# Engineering a nanobody against a Leptospira VOC family protein

The surface that the nanobody covered on its target, a VOC family protein from Leptospira, consisted mostly of strands and loops, with exposed backbone and nonpolar side chains lying among charged ones.

Target sequence: MQKFYSVNLHGGEDTAKAAEFYKQLFGWQEGTLSEGHSELWANDSLRIVFSRPTKNCPVSPGTITMEFYDLPDFSKSGLVREEGTGNSSSYLSYLDPWKNRIWVYVR

Starting nanobody: DVQLQESGGGSVQAGGSLTLSCTASGLSVRKYFMGWYRQAPGKERELIATITSDGLTGYKDSVQGRFIITRDNTGDNTKSTVTLQMNRLKPEDTAVYYCNTDKAGSDDETWGQGTRVTVSS

A model of the two together, with the target as the first chain:
Amino acid sequence: MQKFYSVNLHGGEDTAKAAEFYKQLFGWQEGTLSEGHSELWANDSLRIVFSRPTKNCPVSPGTITMEFYDLPDFSKSGLVREEGTGNSSSYLSYLDPWKNRIWVYVR
Amino acid sequence: DVQLQESGGGSVQAGGSLTLSCTASGLSVRKYFMGWYRQAPGKERELIATITSDGLTGYKDSVQGRFIITRDNTGDNTKSTVTLQMNRLKPEDTAVYYCNTDKAGSDDETWGQGTRVTVSS
């Protein structure tokens, strides 16, 4: 029997900073915090791990999609808004300081 | 290995302009995401502008409309040059500016040495 464990995002050199960024941004539940490995729970079943990339354990920046009832205001956050929306106008696209991408969908 | 060289920093009065340049060497330019960060004294390094391999740009709200990131995708495949044109500079733009590159599937980020920008009032 298989079990979903986690999705890993790029956490930079001190992954606790990335986890705190996402905790402040989305209110995700705190799990383990450390320099090399940090975890948040995006919901009861979805563990998000922020990983330090190394030769033995490479990790690339990833993309998540978040859905909101109202357009969020990220102007005071550390996010960068990407412009030039390609072929789709249904999502806003942001990058975090570790170059993970967040697509934002408004209901 | 990736090598980065920033240039173009200096001192300028408020309202002035500067152009920063970042050259990445030893890499295929088509795969590389490039970003500009800045760090003011006593503050965390912040991401301010990005450009993808396909030319999709992104800006932090505080520089939107004043800074323009562009990328030269012509020429030598072992080099990629990204330019940050900074207009209507303000004293709060004073910082050390770093370029950074990532490629898909990369092991580590690559950082430049930084170029200092000072904006006097």

Residues are numbered sequentially along each chain, not by an antibody scheme. In the starting model, the binder's CDR2 paired with the backbone of target Arg81 and Glu83. Binder Phe33, Leu47 and Thr50 covered a patch formed by target Val80, Leu95 and Pro97, while CDR3 reached target Lys99 and Ser60.

Each round changed the parent, meaning the best design up to that point. All structures and effects described here came from computation, and none was measured in an experiment.

## Round 1: G55R+T57P

In CDR2, Gly55 had no lasting contact with the target, whereas Thr57 made a backbone hydrogen bond to target Glu83. Replacing them with arginine and proline was predicted to diminish binding greatly, and no reliable complex emerged. Proline lacks an amide hydrogen and restricts the chain, so it may have disrupted the backbone pairing, although losing the flexible glycine could also have mattered.

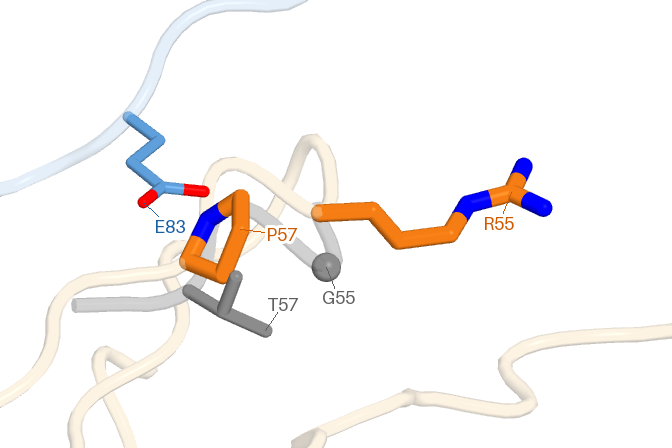
G55R+T57P beside target Glu83, with old side chains in gray, new ones in orange and target residues in blue. Only one of the repeated predictions is pictured each time, with dashes for its possible hydrogen bonds; the discussion ignores those that don't recur across predictions.

## Round 2: D102W+E109Q

Two acids were removed from CDR3: Asp102, which rested against target Lys99, and Glu109, which grazed target His10. The pair was computed to be highly unfavorable. The nanobody could not be placed with confidence, perhaps because it had lost negative charge near the lysine or had no room for tryptophan.

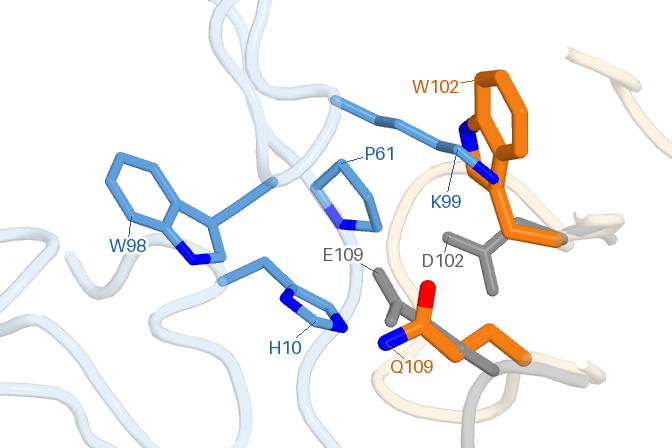
D102W+E109Q overlaid on the parent's pose, with target His10, Pro61, Trp98 and Lys99.

## Round 3: T52S+L56M

Binder Thr52 lightly touched target Glu82 and Arg101, and binder Leu56 lay along target Glu82, Glu83 and Gly84. Serine and methionine at these positions sharply diminished predicted binding and left the orientation uncertain. The contacts did not explain so large an effect from two conservative changes.

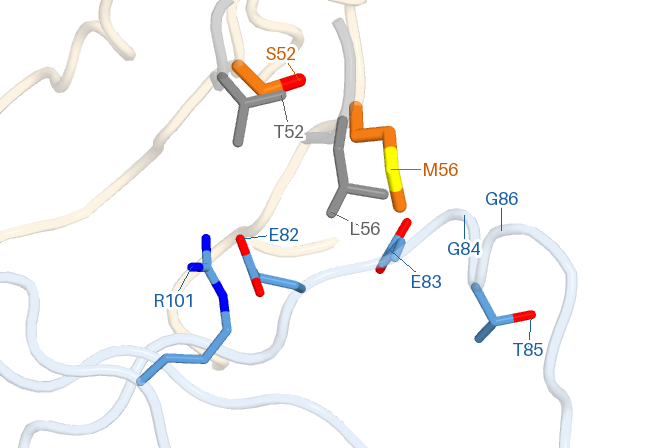
T52S+L56M overlaid on the parent's pose, near target Glu82 through Gly86 and Arg101.

## Round 4: L56M+G105D

Methionine again replaced Leu56 beside target Glu82 to Gly84, while aspartate replaced Gly105, whose backbone hydrogen-bonded to target Ser60. The computed effect was strongly unfavorable, with no dependable binding mode. A side chain at 105 may have strained CDR3, but L56M, shared with round 3, was an equally possible cause.

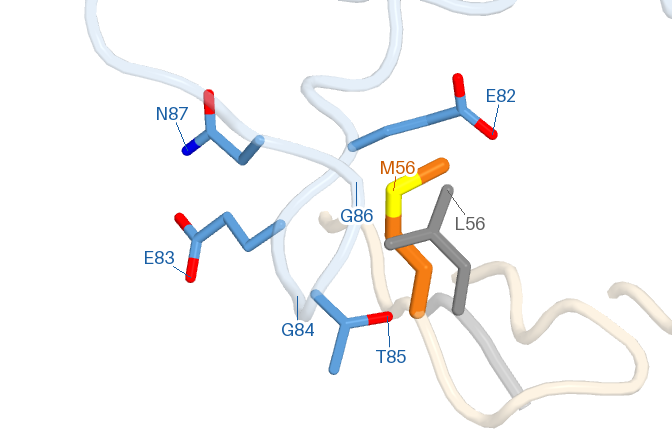
L56M alongside target Glu82 through Asn87.

## Round 5: T50Y+G105R

Large side chains replaced binder Thr50, which sat against target Leu95, and binder Gly105, the partner of target Ser60. Binding was predicted to diminish severely, and the model gave no trustworthy contacts. Tyrosine might have crowded the nonpolar patch, or the loop might have needed its glycine.

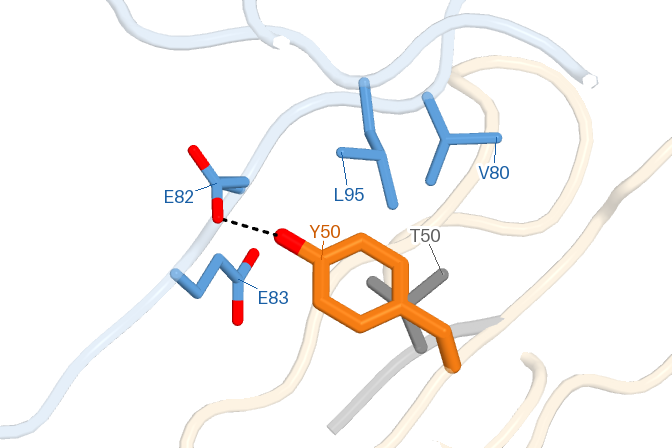
T50Y among target Val80, Glu82, Glu83 and Leu95.

## Round 6: T57D+N100D

Aspartate replaced both Thr57, paired with the backbone of target Glu83, and Asn100, hydrogen-bonded to target Lys99. This combination was computed to be very unfavorable, so the starting design remained the parent. No convincing complex formed in the model. Repulsion between binder Asp57 and target Glu83 was one plausible contributor.

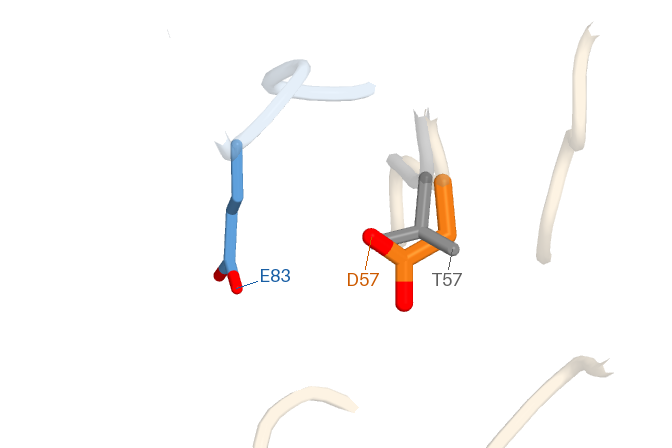
T57D overlaid on the parent's pose, next to target Glu83.

## Round 7: Y59F+D107Y

Binder Tyr59 paired with the backbone of target Arg81 and leaned on Glu83. In CDR3, Asp107 only brushed target Pro53, Thr54 and Lys55. The changes were predicted to boost binding, and both entered the parent.

Phe59 kept the tyrosine's contacts, while Tyr107 settled against the three loop residues. A broad ring can cover proline and the nonpolar parts of threonine and lysine better than a short acid can, which probably helped, although neither change was tested alone.

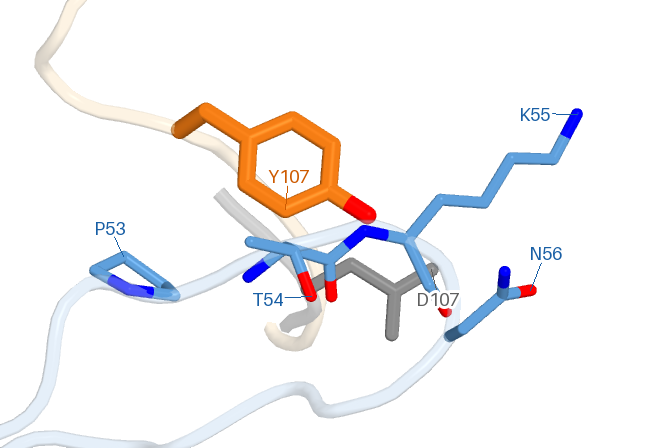
D107Y with target Pro53 through Asn56, the earlier binder overlaid on the new pose.

## Round 8: L56I+N100V

In this parent, Leu56 lay against target Glu82 and Asn100 hydrogen-bonded to target Lys99. Their beta-branched replacements were computed to be favorable and were carried forward.

Ile56 only skimmed target Glu82 and Glu83, Val100 made no persistent contact, and binder Thr101 lost its backbone hydrogen bond to target Lys99. However, binder Asp102 and Glu109 both gained salt bridges to that lysine. The benefit may therefore have been indirect, with the lysine exchanging neutral partners for charged ones.

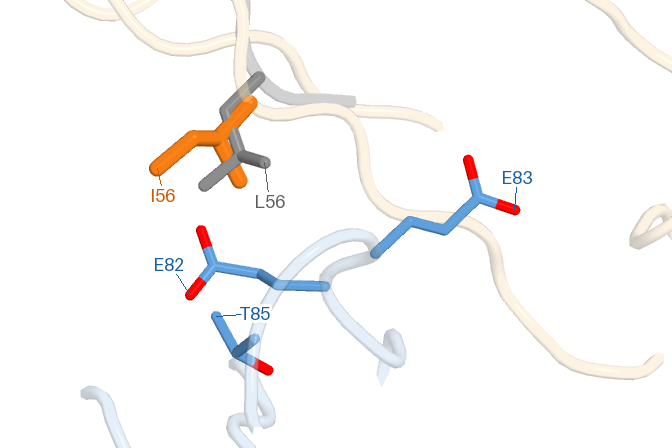
L56I near target Glu82, Glu83 and Thr85.

## Round 9: G58L+Y107D

Binder Gly58 lay just within reach of target Val80 through Glu83, and binder Tyr107 now covered target Pro53, Thr54, Lys55 and Pro58. Introducing leucine and restoring aspartate was predicted to diminish binding drastically. No reliable placement was found. Besides the loss of the ring, a side chain between the backbone-paired positions 57 and 59 could have pushed CDR2 off the target.

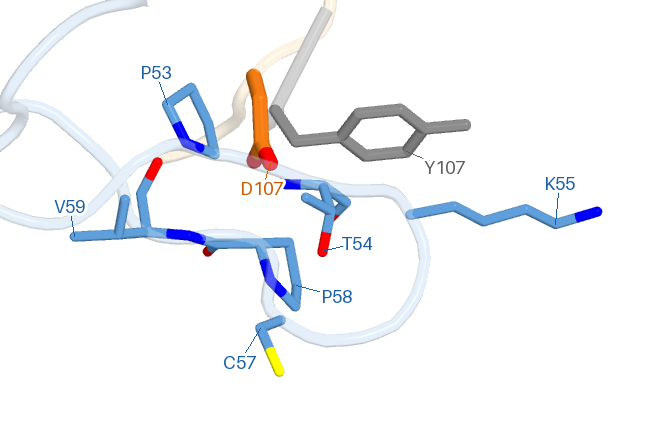
Y107D overlaid on the parent's pose, with target Pro53 through Lys55 and Cys57 through Val59.

## Round 10: T57K+E109D

Binder Thr57 held target Glu83 through its backbone pairing and a further hydrogen bond, and binder Glu109 formed a salt bridge with target Lys99. Lysine and aspartate boosted predicted binding, and this variant became the parent.

Lys57 retained only the backbone bond, and Asp109 preserved the salt bridge. Positive charge may have suited the acidic target stretch, or the shorter acid may have held the target lysine with less loss of motion. No new contact distinguished these explanations.

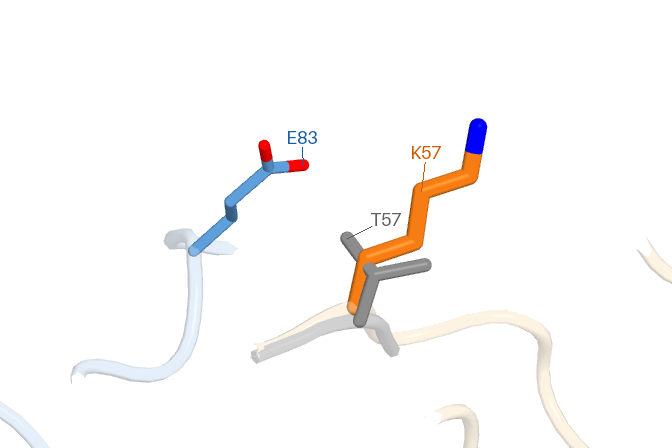
T57K beside target Glu83.

## Round 11: G58D+Y107E

Acids replaced Gly58, which grazed target Val80, Arg81 and Glu82, and Tyr107, which lay on the target's Pro53 loop. The result was computed to be strongly unfavorable, and the complex was poorly defined. As in round 9, crowding at 58 and loss of the aromatic contact could each have contributed.

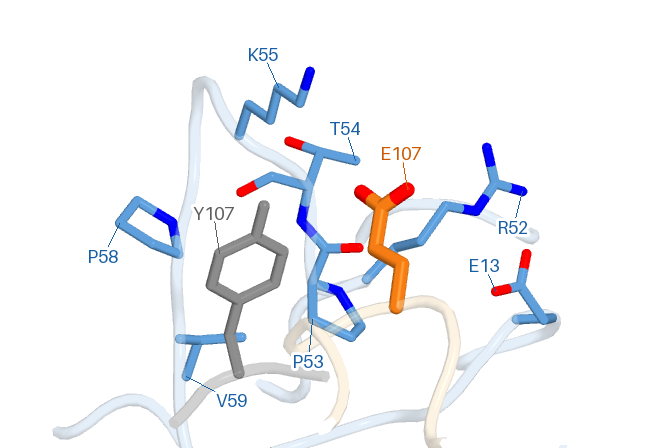
Y107E overlaid on the parent's pose, with target residues including Glu13, Arg52, Pro53 and Pro58.

## Round 12: T50M+Y107G

Thr50, next to target Leu95, became methionine, and Tyr107 on the target's Pro53 loop became glycine. Predicted binding diminished greatly.

Met50 reached target Val80 and Glu82 as well as Leu95, but Gly107 made only glancing contact with target His10 and Pro61. Binder Asp102 gained packing against target Lys99, while binder Phe33 and Lys60 lost their respective contacts with target Leu95 and Gly78. Methionine may have displaced its neighbors, compounding the uncovering of the loop.

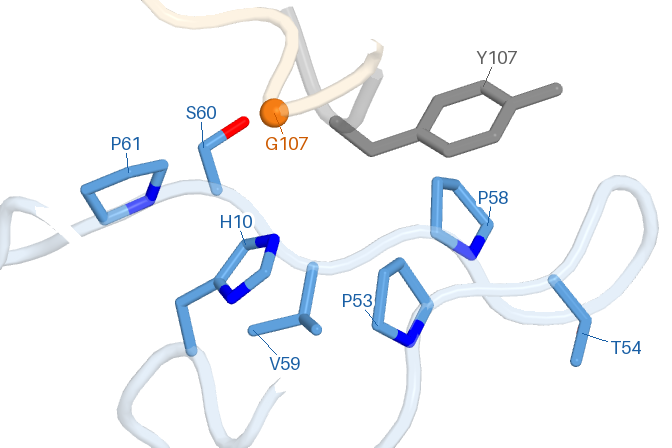
Y107G with target His10, Pro53, Thr54 and Pro58 through Pro61.

## Round 13: Y107D+D109E

Two binder positions reverted to their starting residues: Tyr107 on the target's Pro53 loop, and Asp109, bridged to target Lys99. The reversal was computed to be unfavorable. Glu109 kept the salt bridge, but Asp107 rested on target Pro53 alone, so reduced coverage of the loop seemed the likelier cause.

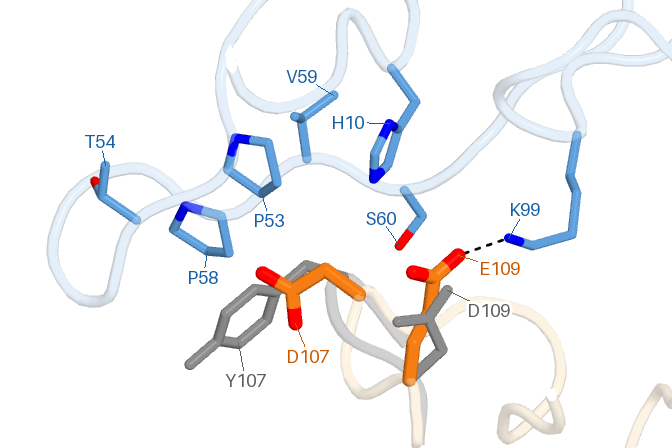
Y107D+D109E with target residues including Pro53, Thr54, Pro58 and Lys99.

## Round 14: Y107S+D109L

Serine replaced the same loop-covering tyrosine, and leucine replaced the aspartate paired with target Lys99. Together they were predicted to diminish binding markedly. Ser107 found no stable partner, Leu109 merely brushed the lysine, and binder Lys60 left target Gly78. Losing both ring and salt bridge probably explained why the penalty exceeded that of round 13.

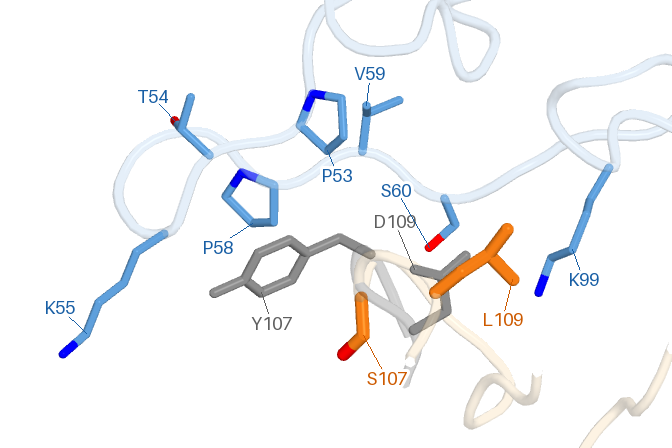
Y107S+D109L with target Pro53 through Lys55, Pro58 through Ser60 and Lys99.

## Round 15: F59Y+Y107R

Phe59, paired with the backbone of target Arg81, regained its hydroxyl, while Tyr107 on the target's Pro53 loop became arginine. The computed effect was unfavorable.

Tyr59 kept the pairing and added contact with target Glu83, but binder Ile56 lost target Thr85. Arg107 lay against target Pro53, Thr54 and Pro58, though no longer Lys55. Its long side chain apparently stood in for much of the ring, while its charge may have been ill suited to the lysine.

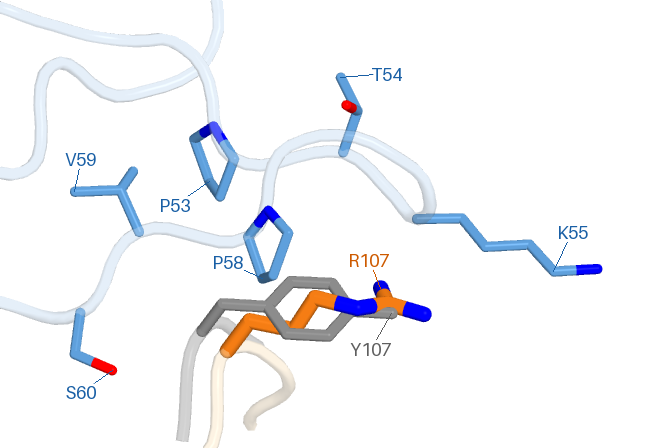
Y107R with target Pro53 through Lys55 and Pro58 through Ser60.

## Round 16: D102Y+Y107W

Asp102, a salt-bridge partner of target Lys99, became tyrosine, and Tyr107 on the target's Pro53 loop grew to tryptophan. This was computed to be highly unfavorable, yielding no credible arrangement of the two proteins. The echo of round 2 suggested that an aromatic residue fitted poorly at 102, leaving the effect of Trp107 itself unresolved.

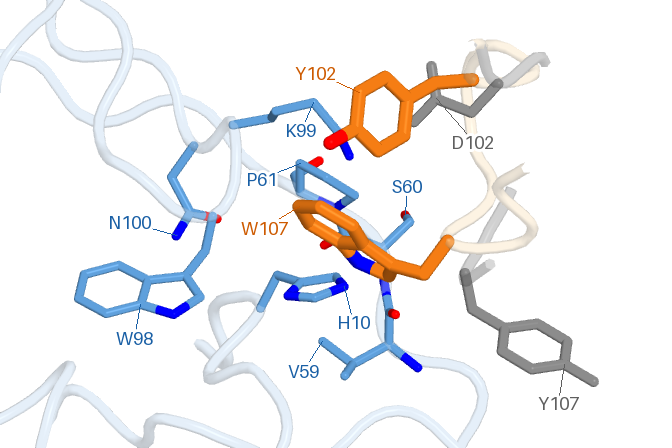
D102Y+Y107W overlaid on the parent's pose, with target residues including His10, Pro61, Trp98 and Lys99.

## Round 17: G58A+D109G

Gly58, close to target Val80, Arg81 and Glu82, gained a methyl group, and Asp109 gave up the side chain that paired with target Lys99. Binding was predicted to diminish steeply, and the nanobody's position became uncertain. Round 14 had retained a defined complex without that salt bridge, hinting that even alanine was too large at 58, though glycine might also have loosened CDR3.

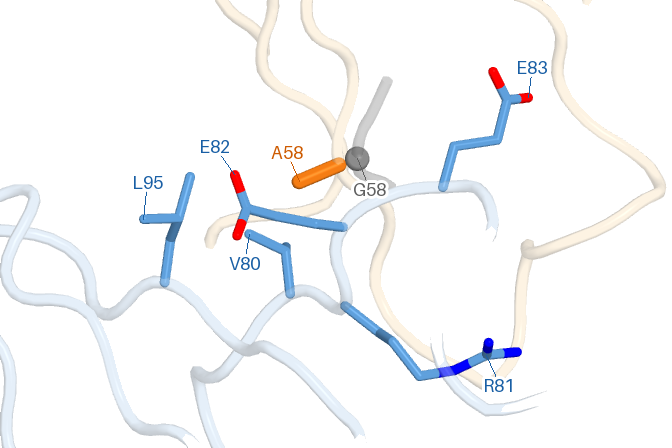
G58A facing target Val80 through Glu83 and Leu95.

## Round 18: T52K+S106D

Charges were introduced at two lightly engaged binder positions: Thr52, near target Glu82 and Arg101, and Ser106, near target Ser60 and Pro61. The pair diminished predicted binding. Lys52 came close to the positive Arg101, suggesting repulsion. Asp106 kept the serine's faint contacts, and binder Tyr107 slipped off target Thr54.

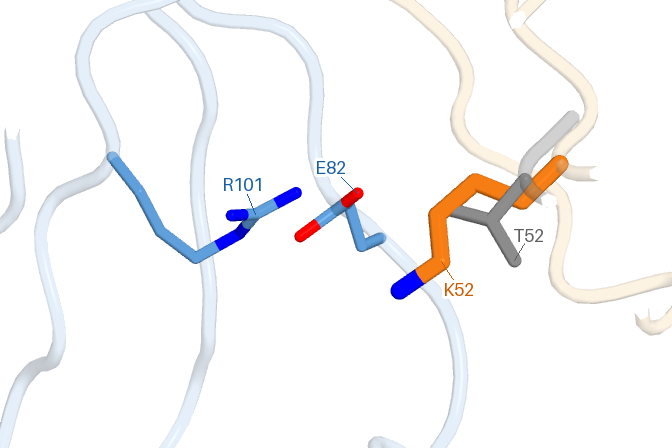
T52K near target Glu82 and Arg101.

## Round 19: T50L+F59E

Leucine replaced Thr50 beside target Leu95, and glutamate replaced Phe59, the backbone partner of target Arg81. The changes were computed to be very unfavorable, and no well-defined complex remained. Leucine may have fitted the patch poorly, or the new acid may have been repelled by target Glu83.

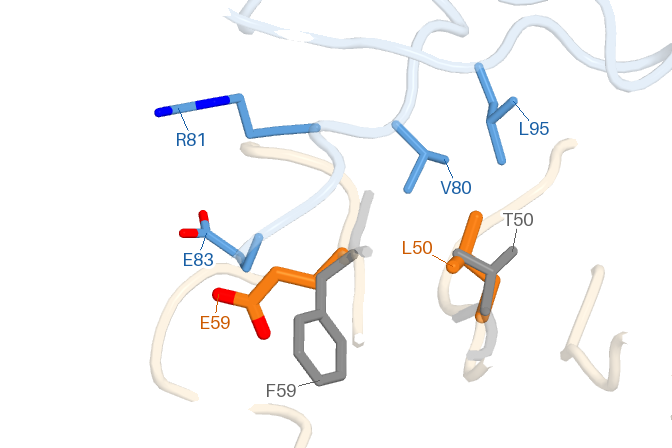
T50L+F59E with target Val80, Arg81, Glu83 and Leu95.

## The final design: L56I+T57K+Y59F+N100V+D107Y+E109D

The best design was the parent established in round 10, which combined the changes from rounds 7, 8 and 10. Together these were predicted to boost binding greatly over the start, and the interface was modelled with confidence.

Final nanobody: DVQLQESGGGSVQAGGSLTLSCTASGLSVRKYFMGWYRQAPGKERELIATITSDGIKGFKDSVQGRFIITRDNTGDNTKSTVTLQMNRLKPEDTAVYYCVTDKAGSYDDTWGQGTRVTVSS

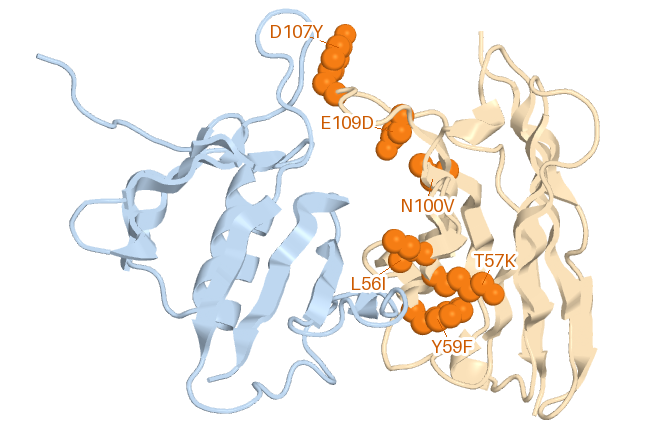
The whole final complex, with the target in pale blue, the binder in pale orange and side chains that differ from the start as orange spheres.

## What this target wants from a binder

In CDR3, the predictions favored tyrosine at 107, spread across target Pro53, Thr54, Lys55 and Pro58, and acids at 102 and 109 to engage target Lys99. Those salt bridges appeared when Ile56 and Val100 were introduced. In CDR2, they favored backbone pairing from positions 57 and 59 to target Glu83 and Arg81, with lysine and phenylalanine flanking Gly58 in the best design.

Unchanged residues completed the modelled interface. Binder Phe33 and the compact Thr50 covered target Leu95, and binder Leu47 covered target Val80. Framework residues Tyr37, Glu44, Lys60 and Asp61 met target Pro97, Lys17, Gly78 and Ser75, respectively.

The predictions disfavored variants with a side chain at 58 or 105, a larger residue at 50, methionine at 56, proline at 57, an acid at 57 or 59, lysine at 52, an aromatic ring at 102, no acid at 109, or a small or charged residue at 107. Because every round paired two changes, these preferences remain inferences, best supported where different combinations pointed to the same position.